# Side-chain substitutions in a minibinder against a DUF3630 protein

The target was a DUF3630 family protein from Thalassotalea euphylliae, and the starting design was an 85-residue minibinder. Every structure and binding effect described here was predicted by computation, not measured.

Target sequence: MQQLTPSSSLAISAVWQRDDHLDIRFDGEFDEEDFTPLTQRVLDRLDNARVLENIPGADRHNVRFSLQLAGQNGYFVLNFEVYSQSCWLAAESDSELLILTELHHLLSGGT

Starting binder sequence: QIQIDADGRGPIPNLEDLVPAIAEAYPDKSAEFERLSDEAIRLKRRFDALYARGGDLAERRALRLRIRELWRQQIAILRAAGIVN

Predicted structure:
């Protein structure tokens, strides 16, 4: 942890779309102190994301959220895993897979 | 089969949940995998207790390194079993 406050200096450095999730990479290693600020950083890019459930943990952290985009509601989980340094955003069902493509655009800086 | 990238990143499940899968796919390594999982859980509980009370950062870092080494050994067994690529 490089931060003394509840913020993080880590930035999203890459996002790759996979078949049923997005892989999110940061520009450094994260640990349990980063889960909250990194969650906020990801969700801030999505506009109008609504956190439904926050499952904290020291080695794995999951945030279930909803998003309305183009008149559709979708449900997603943002996941962190410390030992592998993995962060991925998964749709809860196949019906949200088309929304994942738009989320990939938003997270990749599609201003 | 669980797919992870060259750096080991991907949607990895909790490794302790894979004990039954190892017992079926690679029974010769089942006892070792379970022992590694039990030790990792024990260390994670110690880590959680330190974190909850604001415990020493150097001690937490040392625990994290030990747990990561167990994780690497468990991943190697999962790859040998064909459960991870």
């Amino acid at each position: 942890m490089q931060q003394l406050t509840p913020s993080s200096s880590l930035a999203i450095s890459a996002v790759w779309q996979r078949d049923d999730h997005l892989d999110i990479r940061f520009d450094g290693e994260f640990d349990e102190e980063d889960f909250t600020p990194l969650t906020q950083r990801v969700l801030d890019r999505l506009d109008n994301a609504r956190v439904l459930e926050n499952i904290p943990g020291a080695d794995r952290h999951n945030v279930r959220f909803s998003l309305q985009l183009a008149g559709q509601n979708g449900y997603f989980v943002l996941n962190f895993e410390v030992y592998s340094q993995s962060c991925w955003l998964a749709a809860e069902s196949d019906s949200e897979l088309l929304i994942l493509t738009e989320l990939h655009h938003l997270l990749s800086g599609g201003t | 089969q669980i797919q992870i990238d060259a750096d080991g990143r991907g949607p990895i499940p909790n490794l302790e949940d894979l004990v039954p899968a190892i017992a079926e796919a690679y029974p010769d390594k089942s006892a070792e995998f379970e022992r590694l999982s039990d030790e990792a859980i024990r260390l994670k509980r110690r880590f959680d207790a330190l974190y909850a009370r604001g415990g020493d950062l150097a001690e937490r870092r040392a625990l994290r390194l030990r747990i990561r080494e167990l994780w690497r050994q468990q991943i190697a067994i999962l790859r040998a079993a064909g459960i991870v690529n």

The binder met the target with a loop near its N-terminus and two helices. In the loop, D7 formed a salt bridge with target R25, R9 lay against target R25 and Q85, and P11 rested on target H21 and W88. The backbone of G10 hydrogen-bonded to target S86, and residues 12 to 14 to target R60.

On helix 2, K44 paired with target D59, while F47 and Y51 lay against target E32 and its neighbours. On helix 3, the binder's own R60 and R64 faced the acidic target pair E32 and E33, and I67 and W71 packed against target Y83.

Each step below was compared with the reference, meaning the best design up to that point. Substitutions always refer to the binder.

## 1. D7R + Y51F

Together, D7R and Y51F left predicted binding about the same. Reversing the charge at loop position 7 removed the salt bridge to target R25. On helix 2, F51 lacked the hydroxyl that had bonded to target E33 and lay against target E32 and A58. New loop contacts with target D23, E81 and S84 may have offset these losses. The starting design remained the reference.

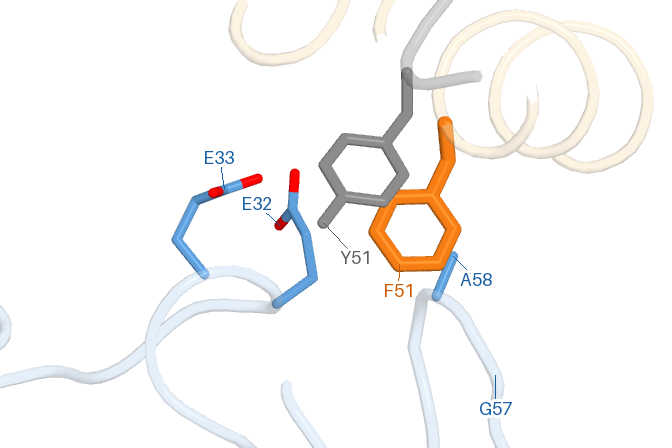
Y51F near target E32, E33, G57 and A58, with the old side chain gray, the new one orange and target residues blue. Each close-up shows one of several predicted models, with close polar atoms joined by dashes; the description keeps to bonds found in a majority of the models.

## 2. R9E

R9E was predicted to diminish binding. Loop residue R9 had sat close to the like-charged target R25, and glutamate turned that pairing into a salt bridge. However, the hydrogen bond to the backbone of target Q85 disappeared, the binder shifted, D7 lost target R25, and P11 left target H21 and W88. The new charge pair apparently cost more than it supplied, and it was not kept.

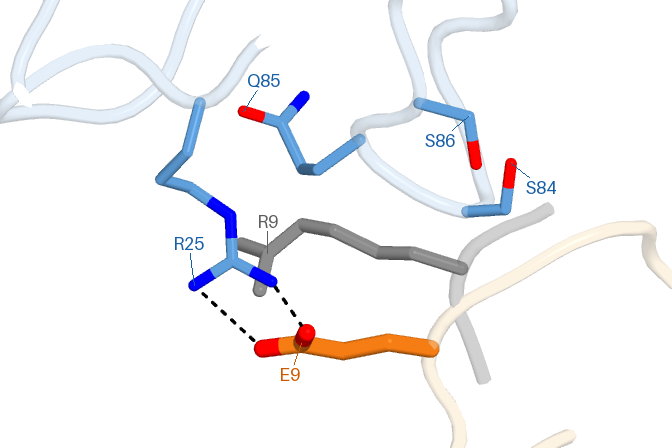
R9E beside target R25, S84, Q85 and S86.

## 3. G8Y

By the model, G8Y made the design less likely to bind. G8 had only grazed target S84 and S86, and the large tyrosine did no more than brush S86. The binder moved, breaking the contacts of D7 with target R25 and of P11 with target H21. Glycine may have allowed a loop shape that tyrosine could not easily adopt. The reference was unchanged.

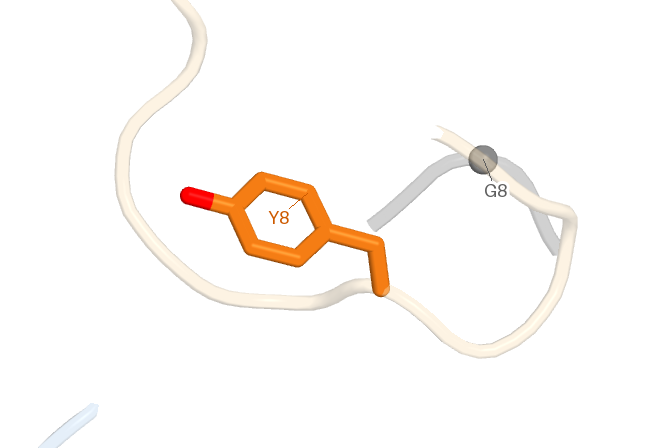
G8Y, with the old binder laid onto the new pose and no target residue near enough to draw.

## 4. I12T

The I12T variant was inferior by the score. Threonine kept this loop position's backbone hydrogen bond to target R60 and added a side-chain bond to it. The contacts did not explain the decline, though an exposed hydrogen bond, which competes with water, may be worth less than isoleucine's nonpolar bulk. I12 stayed.

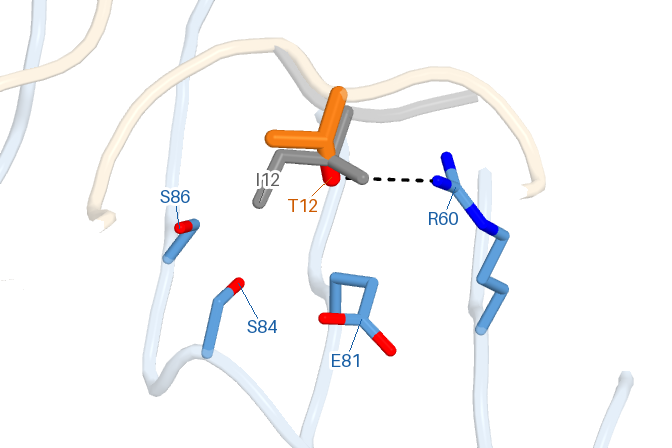
I12T among target R60, E81, S84 and S86.

## 5. D7N + R64K

Combining D7N with R64K diminished predicted binding. Neutral N7 gave up the salt bridge and scarcely reached target R25. On helix 3, K64 still paired with target E32 and touched Y83, but lost arginine's packing on target V82 and its hydrogen bonds to Y83 and the A58 backbone. Arginine's broad guanidinium group can serve several partners at once, which may have mattered, but the two effects could not be separated. Neither substitution was kept.

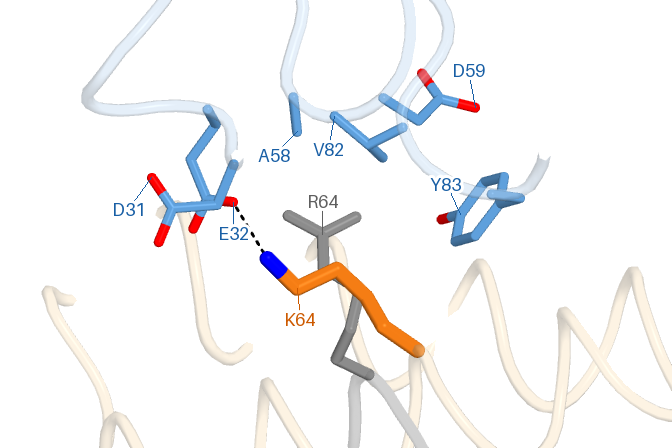
R64K with target D31, E32, A58, D59, V82 and Y83.

## 6. P11N + W71N

With P11N and W71N, the design was far less likely to bind, by the model. P11 in the loop had rested on target H21 and W88, and W71 on helix 3 on target Y83 and S84. The variant could not be placed reliably, so its contacts were unknown. Replacing both rings with small polar side chains plausibly removed important packing, though either change could have dominated. The pair was discarded.

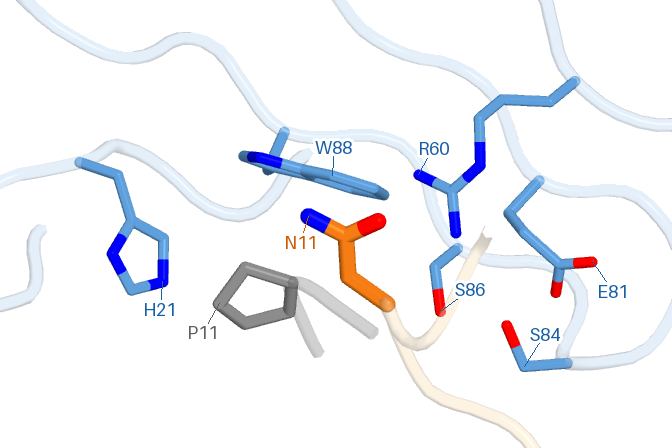
P11N laid onto the earlier design's pose, near target H21, R60, E81, S84, S86 and W88.

## 7. R9K

R9K was predicted to boost binding. Lysine still packed on target R25 and bonded to the Q85 backbone, and it added a hydrogen bond to the backbone of target S84. The close approach of like charges at R25 was gone. Taken with R9E, this suggested that position 9 needed a donor for the target's backbone carbonyls, ideally one that kept its charge clear of R25. This variant became the reference.

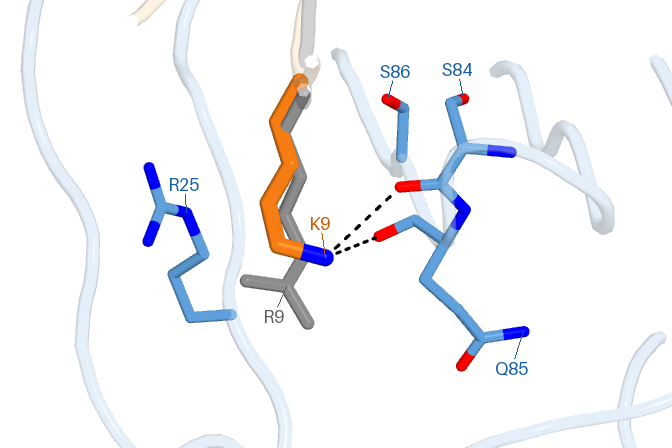
R9K beside target R25, S84, Q85 and S86.

## 8. F47L

F47L proved superior by the score. On helix 2, phenylalanine had lain against target E32 and A58, whereas leucine packed on A58 and D59. Binder Y51 gained contact with target G57, and binder R61 formed a salt bridge with target E33, although R64 lost its hydrogen bond to target Y83. The smaller side chain may have let the helices settle more closely against this target loop. F47L was carried forward with R9K.

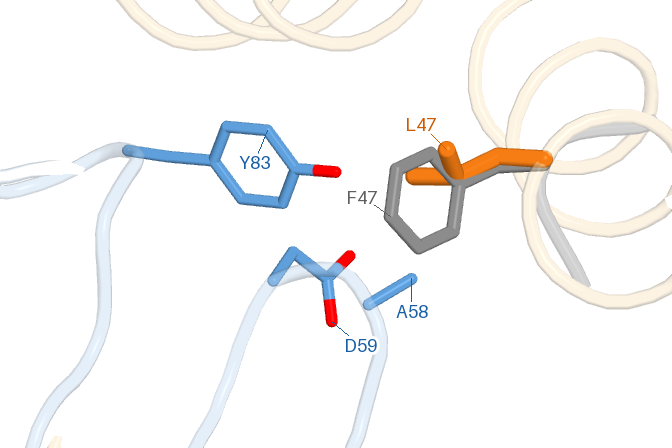
F47L near target A58, D59 and Y83, with the old binder laid onto the new pose.

## 9. P20V + I67L

The model judged P20V + I67L more likely to bind. Position 20, on helix 1, had no lasting target contact before or after, while L67 on helix 3 packed on target Y83 as isoleucine had. Binder I12, A40 and K44 gained packing on Y83, while K44 let go of target D59 and K9 lost its bond to target S84.

Fuller enclosure of the tyrosine was a plausible reason for the gain. Replacing a helical proline could also have helped indirectly, so neither substitution could take sole credit. Both entered the reference.

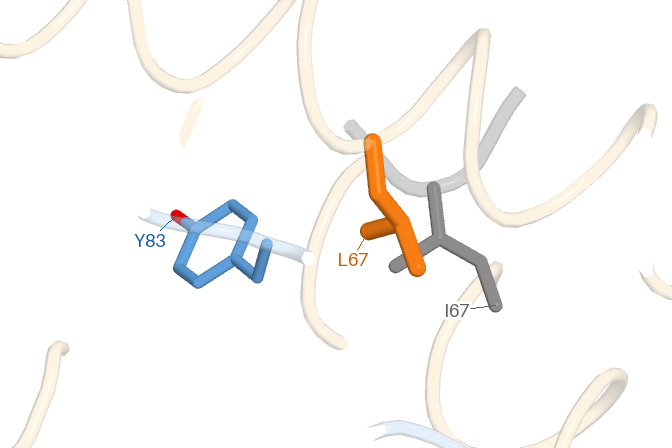
I67L against target Y83.

## 10. D7S + G8I

D7S with G8I was predicted to diminish binding sharply. Neither new loop residue held a target contact. The binder shifted, with P11 moving to target W16, R18 and R25, and D5 losing the salt bridges it had by then formed with target R18 and R25. Since D7 had been replaced without a net cost in step 1, and G8Y alone had shifted the pose, losing the glycine was the likelier cause, though unproven. The reference stood.

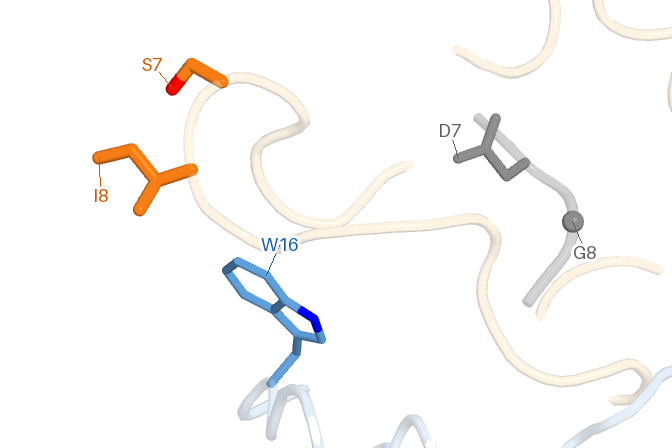
D7S and G8I with target W16, the old binder laid onto the new pose.

## 11. Y51F + R61K

Y51F + R61K was about level with the reference by the score. F51 kept the packing on target G57 and A58 and extended it to P56, so the hydroxyl again seemed dispensable. On helix 3, K61 preserved arginine's salt bridges to target D31 and E33. Both substitutions retained the chemistry in use at their sites, but neither was adopted.

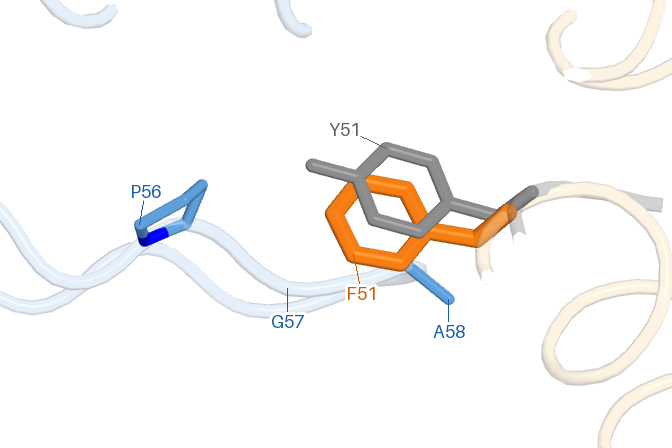
Y51F against target P56, G57 and A58.

## 12. R61L

R61L left the design much less likely to bind, according to the model. Leucine could not replace the salt bridges to target D31 and E33 and made no persistent contact. The binder shifted, pulling I12 and K44 off target Y83 and L47 off target A58. Since lysine had been tolerated here, positive charge appeared to be what held this part of helix 3 in place. R61 was retained.

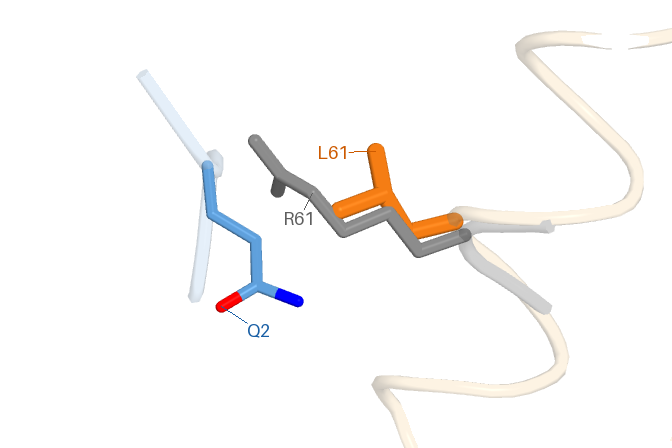
R61L with target Q2, the old binder laid onto the new pose.

## 13. G10Q

By the score, G10Q was far inferior. Glutamine reached target H21 with a hydrogen bond, but the loop's backbone bond to target S86 was lost. So were the contacts of binder D5 with target R25 and of I12 with target Y83, and new salt bridges from K44 did not compensate. A side chain here probably kept the loop from lying close to the target strand. Glycine stayed.

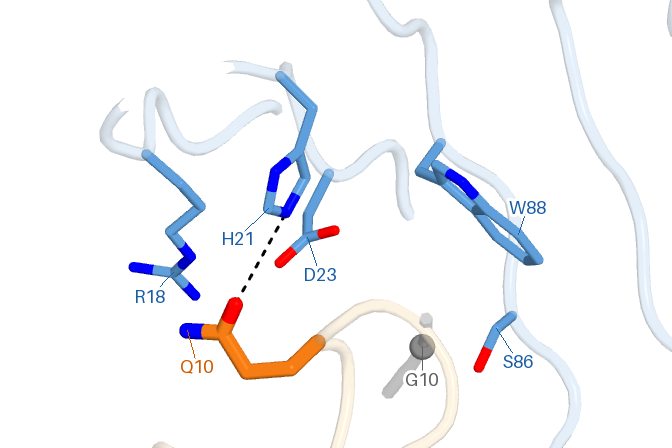
G10Q among target R18, H21, D23, S86 and W88.

## 14. D5Y + R68L

Predicted binding fell steeply with D5Y + R68L. In the loop, Y5 traded salt bridges with target R18 and R25 for packing on R18 and D23 and a hydrogen bond to H21. On helix 3, R68 had paired with target E29 while lying along V82, Y83 and Q85, of which leucine kept only Q85. Both substitutions removed a complementary charge, and their shares of the loss were unknown. Neither was carried forward.

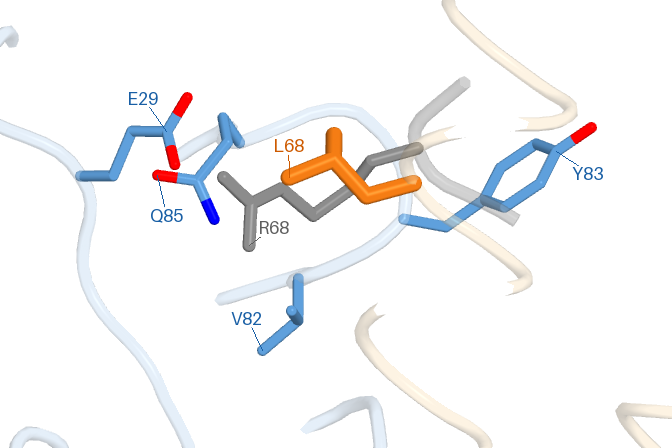
R68L near target E29, V82, Y83 and Q85.

## 15. L57N

L57N made little difference to predicted binding. This helix 3 leucine had only skimmed target E32, and asparagine made no regular contact. Binder R64 lost its hydrogen bond to the target A58 backbone without evident cost. Position 57 seemed peripheral, and the reference kept its leucine.

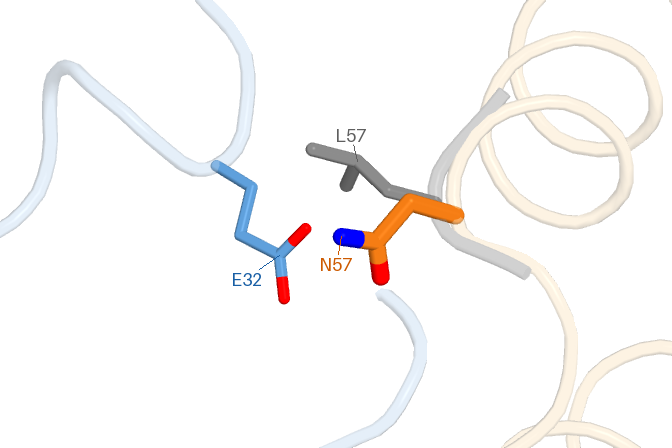
L57N near target E32.

## 16. L47I

L47I was inferior by the score. Isoleucine still touched target A58 but no longer packed on D59. The two side chains are the same size, but isoleucine branches closer to the backbone, so shape probably decided the result. The reference retained L47.

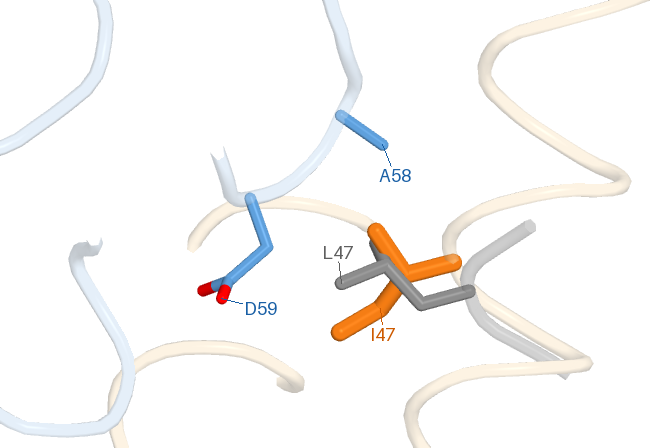
L47I beside target A58 and D59.

## The final design

The best design came from step 9 and carried R9K + P20V + F47L + I67L. It was far superior to the start by the score, and its interface was predicted with confidence.

Final binder sequence: QIQIDADGKGPIPNLEDLVVAIAEAYPDKSAEFERLSDEAIRLKRRLDALYARGGDLAERRALRLRLRELWRQQIAILRAAGIVN

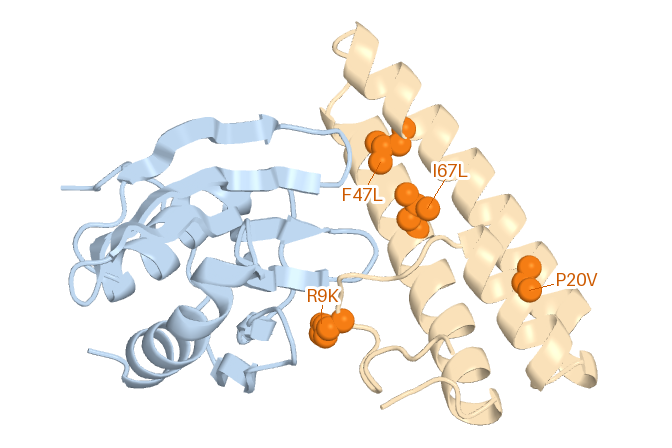
The whole final complex, with the target pale blue, the binder pale orange and the side chains that differ from the start as orange spheres.

## What this target wanted from a binder

The predictions favored enclosing target Y83 with largely nonpolar surfaces, supplied by binder I12, L15, A40, L67, W71 and the long chain of K44. Against target G57 to D59, they preferred leucine to phenylalanine or isoleucine at binder position 47, and accepted tyrosine or phenylalanine at 51.

They also favored a basic face on helix 3, with binder R60, R61, R64 and R68 meeting target E29, D31, E32 and E33. The clearest evidence was at 61, where arginine or lysine served and leucine did not. Support for R64 and R68, like that for D5, P11 and W71, came only from paired substitutions.

In the loop, the favored arrangement had glycines at 8 and 10, lysine at 9, P11 on target H21 and W88, and D5 facing target R18 and R25. The predictions argued against crowding those glycines, stripping charge from the basic face, or trading packing and backbone hydrogen bonds for an isolated new polar contact.